Side-chain replacements in a nanobody against a DUF429 domain-containing protein

The target is a DUF429 domain-containing protein from Thermoprotei: MIKVVAGVDLAASTKKSTAICLMTLELYAETYKVKKDEEIIKLIVESGAKIVGIDAPLSFPISGLYRDCDLELLRHGIRLFPPLLGPMKALTARGIKLKNKLEDAGIQVYEVFPGGTQDVLGLPRKKKGKQQLLRGLQNLGIKGLSEECSLDELDAATAALTIVLYVKGLAEKVEGENCLILLPCPEARSKLQNVSKT

The starting nanobody, numbered sequentially along the chain, is: EVQLVESGGGLVQAGESLRLSCAASGSLDDLLLVGWYRQPPGKQREGVAAILRDGVAYYAESVKGRFAISKANAKNTVYLQMNSLRPEDTAVYYCKVDLKRGGYWGQGTQVTVSS

All structures and binding outcomes here are computed predictions, with no measurements behind them.

The Y58V and G103S replacements are predicted to enhance affinity for the target. In CDR2, Tyr58 rests against the target's Pro82 and Leu85, and the smaller Val58 keeps both while adding Leu65. In CDR3, Ser103 supplies a hydroxyl that glycine lacks and hydrogen-bonds to target Arg75. The binder's Val56 also picks up target Phe81, and its Lys96 bonds to target Tyr66. Either replacement could be responsible, and this variant becomes the incumbent, the best design so far.

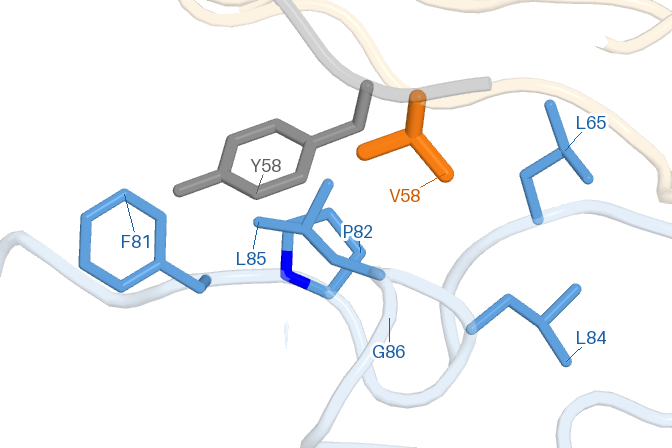
Y58V is shown with target Leu65, Pro82, Leu84 and Leu85, with the old side chain gray, the new one orange and target residues blue. Throughout, dashed lines are the polar contacts of just the one model drawn; the discussion ignores those that don't recur across predictions.

The model says that L33V, L52F and Y59W together strengthen the interface. In CDR2, Leu52 only grazes the target, whereas Phe52 lies against its Tyr66, Leu74 and Pro82, plausibly filling a hydrophobic patch. Val33 in CDR1 keeps the contact with Tyr66, and position 59 stays marginal. The binder's Ala50 gains target Leu65 and its Val56 gains Leu85, although Lys96 loses its hydrogen bond. All three replacements pass into the new incumbent.

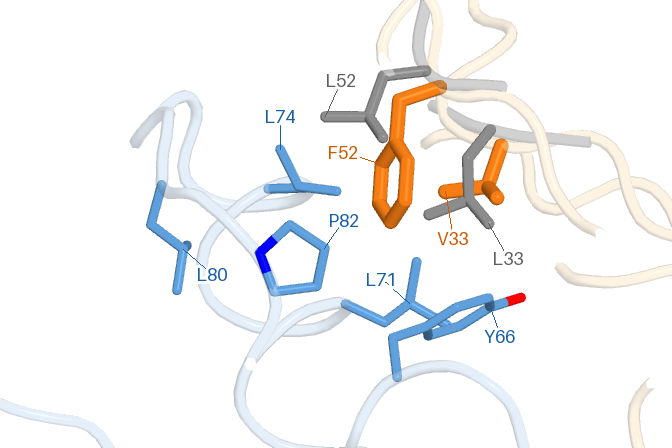
L52F and L33V are shown with target Tyr66, Leu74 and Pro82.

For L32I, F52E and L99F, the model estimates greatly diminished binding. Ile32 in CDR1 still touches target Leu74 and Arg75. Glu52 hydrogen-bonds to target Tyr66 but gives up Leu74 and Pro82, probably a poor trade on a nonpolar surface. In CDR3, Phe99 lacks the backbone hydrogen bond that Leu99 makes to Arg75, and the binder's Tyr37 loses its bond to Tyr66. The incumbent stays.

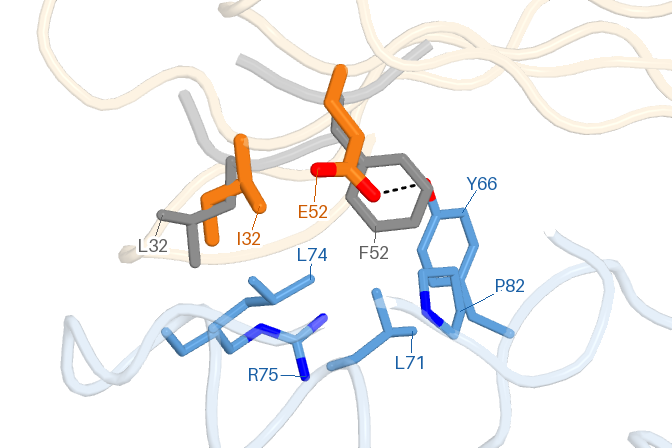
F52E and L32I are shown with target Tyr66, Leu74, Arg75 and Pro82.

F52M, K100D and S103D are expected to weaken binding sharply. Met52 preserves the partners of Phe52, and Asp100 in CDR3 forms a salt bridge with target Arg75. However, both Ser103 and the backbone of Leu99 contribute hydrogen bonds to that arginine in the incumbent, and neither bond survives. The salt bridge may not make up for them, and the variant is dropped.

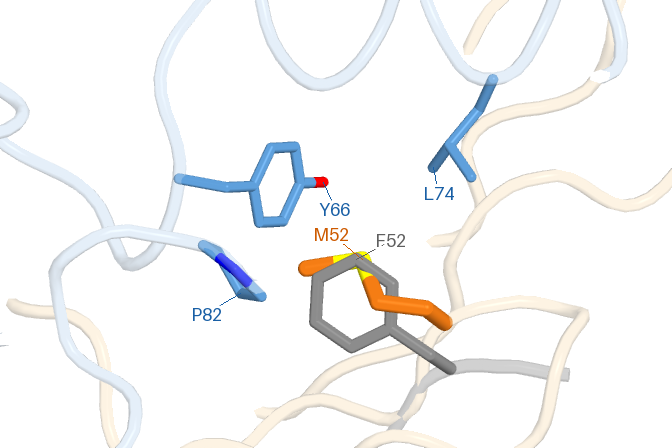
F52M is shown with target Tyr66, Leu74 and Pro82.

The variant with V33L and F52L is predicted to be a worse binder than the incumbent. Leu33 still meets target Tyr66, but Leu52 withdraws from Tyr66, Leu74 and Pro82. Both are reversions, and Trp59 remains, so the earlier gain probably owes something to Val33, Phe52 or both. Those residues are kept.

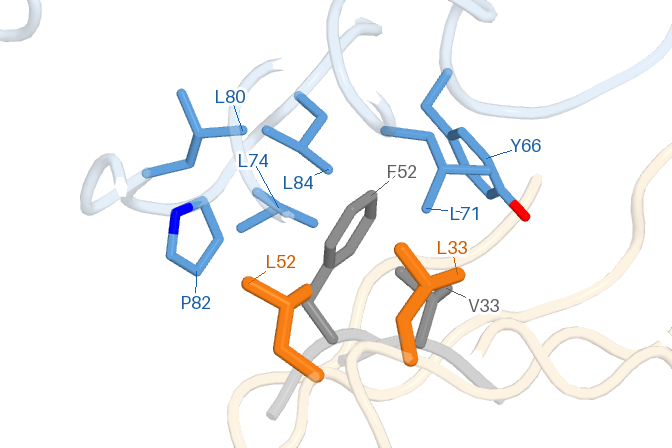
F52L and V33L are shown with target Tyr66, Leu74, Leu80 and Pro82.

The computed outcome of V33L with V58A is a large loss of binding. The incumbent's Val58 nestles among target Leu65, Leu84 and Leu85, while Ala58 merely brushes Leu65 and seems too short for this cluster. Leu33 holds on to target Tyr66, but the binder's Phe52 loses it. Neither replacement is adopted.

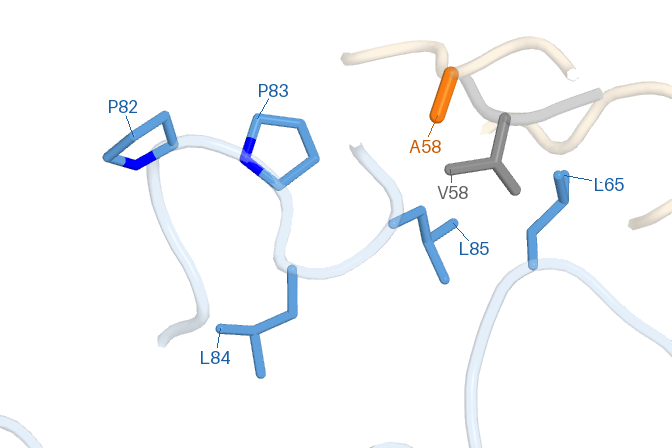
V58A is shown with target Leu65, Leu84 and Leu85.

The A57M, K96F and D98L replacements are predicted to reduce affinity severely. The model cannot place this variant reliably, so only the old contacts offer clues. Ala57 in CDR2 and Lys96 in CDR3 are peripheral, but Asp98 hydrogen-bonds to target Tyr66 and touches Leu71. Leucine's side chain cannot make that bond, which is one possible cause. The incumbent stands.

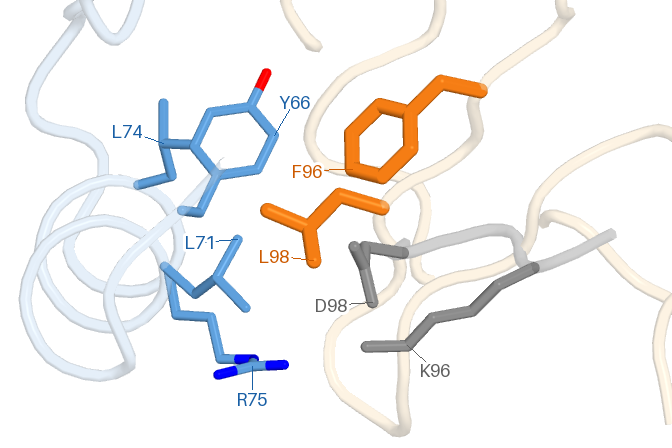
D98L and K96F are shown with target Tyr66, Leu71 and Arg75.

The model says that A57W with S103E greatly weakens the interface. Trp57 finds no lasting partner, and Glu103 loses serine's hydrogen bond to target Arg75 despite its complementary charge. The binder's Val56 also slips off target Phe81 and Leu85. Like aspartate before it, glutamate seems a poor fit at position 103, though the bulky tryptophan may share the blame. The variant is set aside.

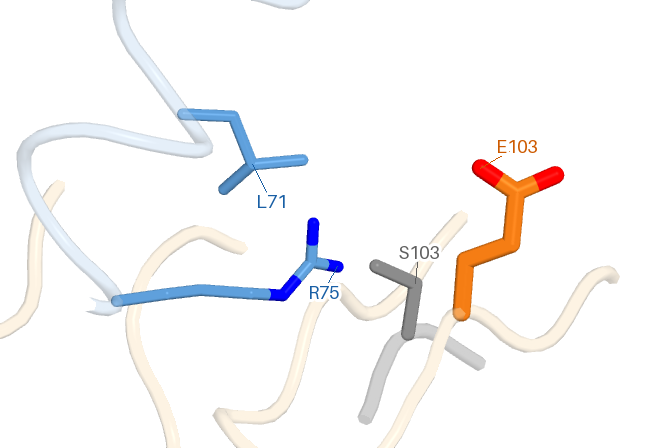
S103E is shown with target Leu71 and Arg75.

With L32S, L99I and G102K, estimated binding falls steeply, and no dependable complex emerges. Serine removes the nonpolar bulk that Leu32 lays against target Leu74 and Arg75. In CDR3, Ile99 might disturb the backbone bond to Arg75, while Lys102 could bring a positive charge near it. These possibilities cannot be separated, and none of the replacements is kept.

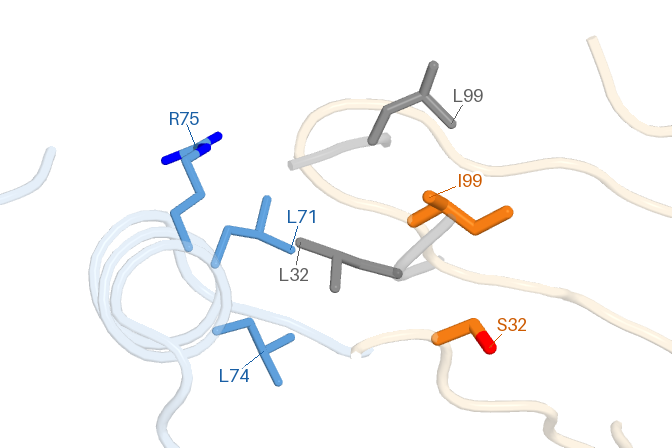
L32S and L99I are shown with target Leu71, Leu74 and Arg75.

L32V with F52L is expected to leave binding about as it is. Val32 keeps target Leu74 and Arg75 and adds Leu71, while Leu52 retains only Leu74. An aromatic ring at position 52 therefore appears dispensable in this setting. Leu52 fares worse alongside Leu33, so either Val32 compensates here or Val33 matters more than its contacts suggest. With no clear gain, the incumbent remains.

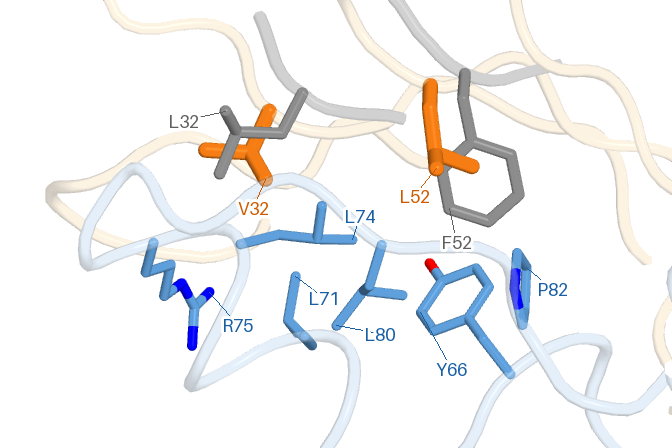
L32V and F52L are shown with target Leu71, Leu74, Arg75 and Pro82.

The variant with A50M, V56L and K100Y is modelled as a far worse binder than the incumbent, and its position on the target is unresolved. In the incumbent's CDR2, Ala50 already reaches target Leu65, and Val56 reaches Phe81 and Leu85, so longer side chains may crowd these sites. Lys100 is only at the fringe of target Arg75, leaving tyrosine's role unclear. The variant is discarded.

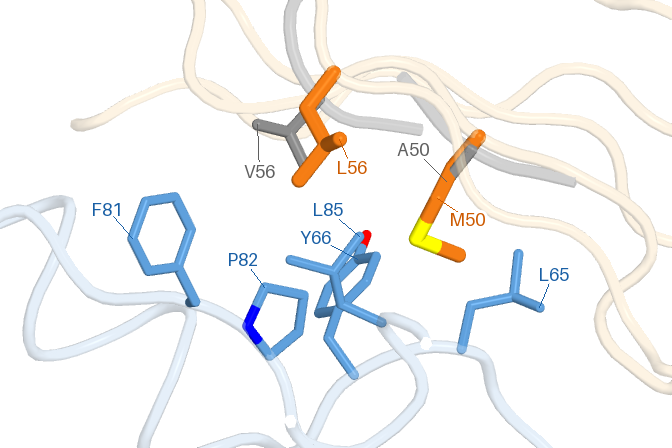
A50M and V56L, laid onto the earlier design's pose, are shown with target Leu65, Phe81 and Leu85.

The predicted outcome of V33P, K96A and S103T is a heavy loss of binding, with no trustworthy placement. Proline removes a backbone NH and could distort CDR1 where Val33 meets target Tyr66. Ala96 shortens a side chain with little contact, and Thr103 adds a methyl beside the hydroxyl that bonds to target Arg75. The cause is uncertain, and the incumbent is retained.

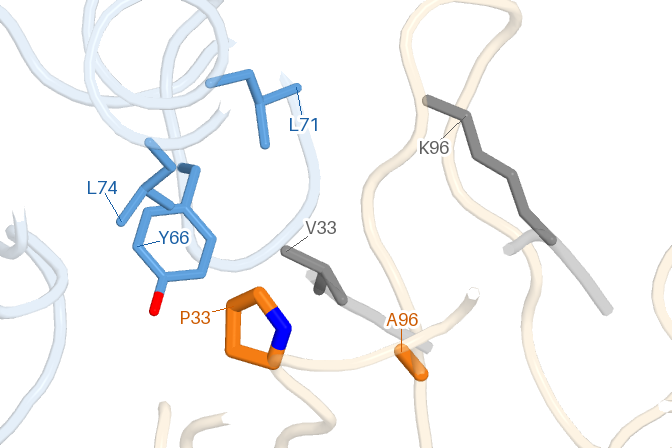
V33P and K96A are shown with target Tyr66, Leu71 and Leu74.

The L32Q and G102S replacements are predicted to lower affinity markedly, again without a credible complex. As with Ser32, a polar side chain displaces the leucine that covers target Leu74 and Arg75. Gly102 hardly contacts the target, but its flexibility may matter to CDR3. Both variants with a polar residue at 32 also replace this glycine, so either explanation fits. The incumbent holds.

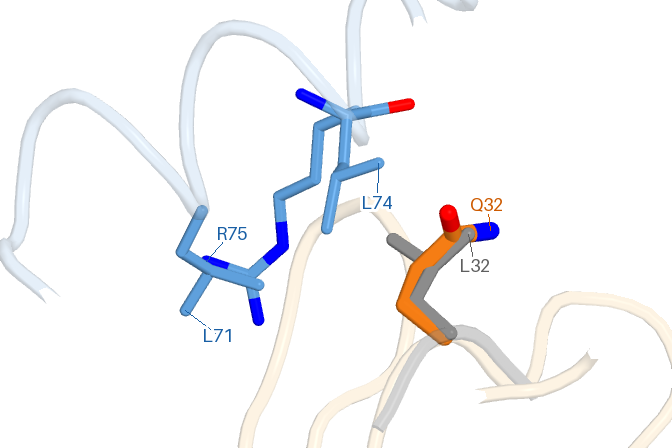
L32Q, laid onto the earlier design's pose, is shown with target Leu71, Leu74 and Arg75.

The model says that L32I, V33L and S103G weaken the interface considerably. Ile32 and Leu33 keep their predecessors' partners, but Gly103 cannot supply the hydroxyl for target Arg75. The binder's Asp98 forms a salt bridge with that arginine, while its positive Lys96 comes close to it. CDR2 also sheds contacts with the target's leucines, suggesting a wider shift. The variant is not carried forward.

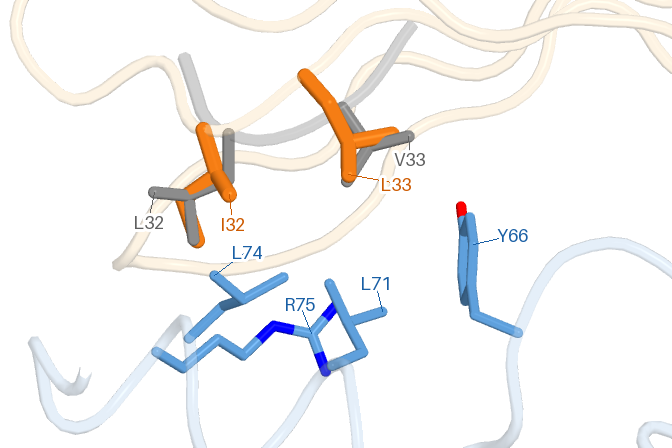
L32I and V33L are shown with target Tyr66, Leu74 and Arg75.

For L32I with V56D, the model estimates much diminished binding. Ile32 keeps target Leu74 and Arg75 and adds Leu71. Asp56 forms a salt bridge with target Arg79 but abandons valine's contacts with Phe81 and Leu85, and the binder's Phe52 loses target Tyr66. Lost hydrophobic packing is a plausible cause, although every variant with Ile32 also fares badly. The incumbent is unchanged.

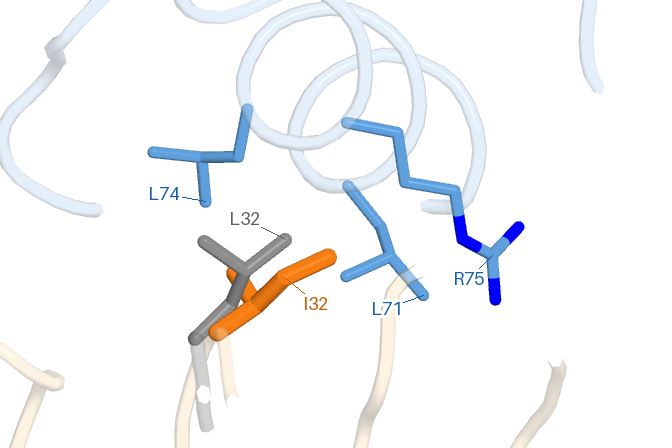
L32I is shown with target Leu71, Leu74 and Arg75.

V58I, G102D and S103V are expected to weaken binding. Ile58 stays on target Leu65 and Leu85 but exchanges Leu84 for Pro82, and Asp102 gains no firm contact. Val103 has no hydroxyl for target Arg75, and the binder's Tyr37 loses its bond to target Tyr66. A new backbone bond from Lys100 to Arg75 apparently does not compensate, so the incumbent stays.

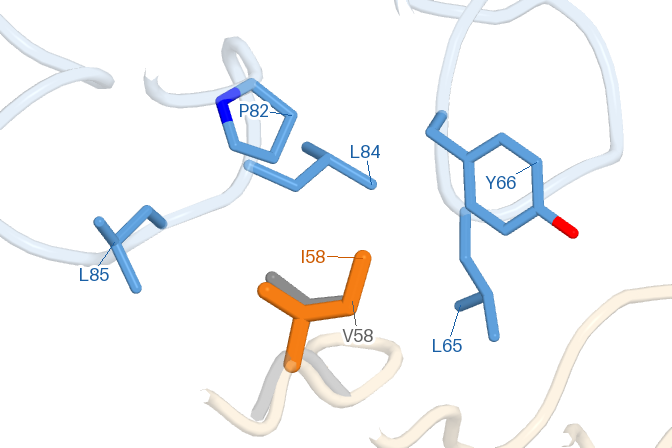
V58I is shown with target Leu65, Pro82, Leu84 and Leu85.

The best design overall comes from the second variant and carries L33V, L52F, Y58V, Y59W and G103S. It is predicted to bind far better than the starting nanobody, with moderate confidence in the modelled interface.

Its sequence is: EVQLVESGGGLVQAGESLRLSCAASGSLDDLLVVGWYRQPPGKQREGVAAIFRDGVAVWAESVKGRFAISKANAKNTVYLQMNSLRPEDTAVYYCKVDLKRGSYWGQGTQVTVSS

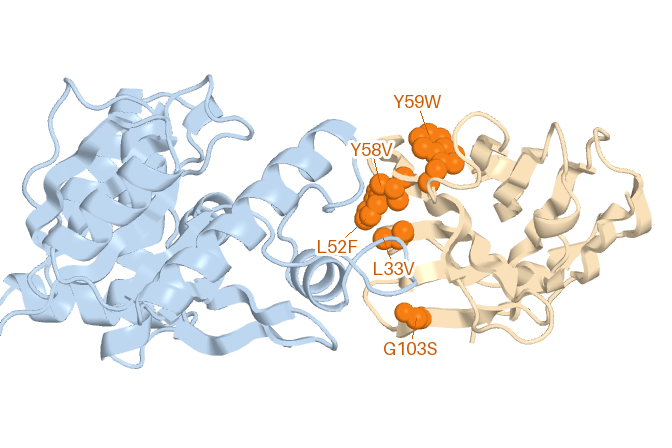
The whole final complex is shown with the target pale blue, the binder pale orange and side chains that differ from the start as orange spheres.

Against this target, the predictions favor well-fitted nonpolar side chains, although no replacement is tested alone. On the target's loops, the binder's Ala50, Val56 and Val58 cover Leu65, Phe81, Leu84 and Leu85. Its Phe52 spans target Tyr66, Leu74 and Pro82, though leucine can serve alongside Val32. Valine is favored at binder position 33, against Tyr66, and leucine or valine at 32, against the helix bearing Leu74 and Arg75.

The favored polar contacts link the binder's Tyr37 and Asp98 to target Tyr66, its Ser103 and Leu99 backbone to Arg75, and its Gly47 backbone to Ser63. Binder Asp54 and Glu61 add salt bridges to target Arg79 and Lys89, though neither is varied. Every variant that replaces Ser103 is predicted to bind worse. The predictions also argue against polar residues at 32, acidic ones at 52 or 56, alanine at 58 and extra bulk at 50 and 56, and against giving up established packing or hydrogen bonds for a new salt bridge.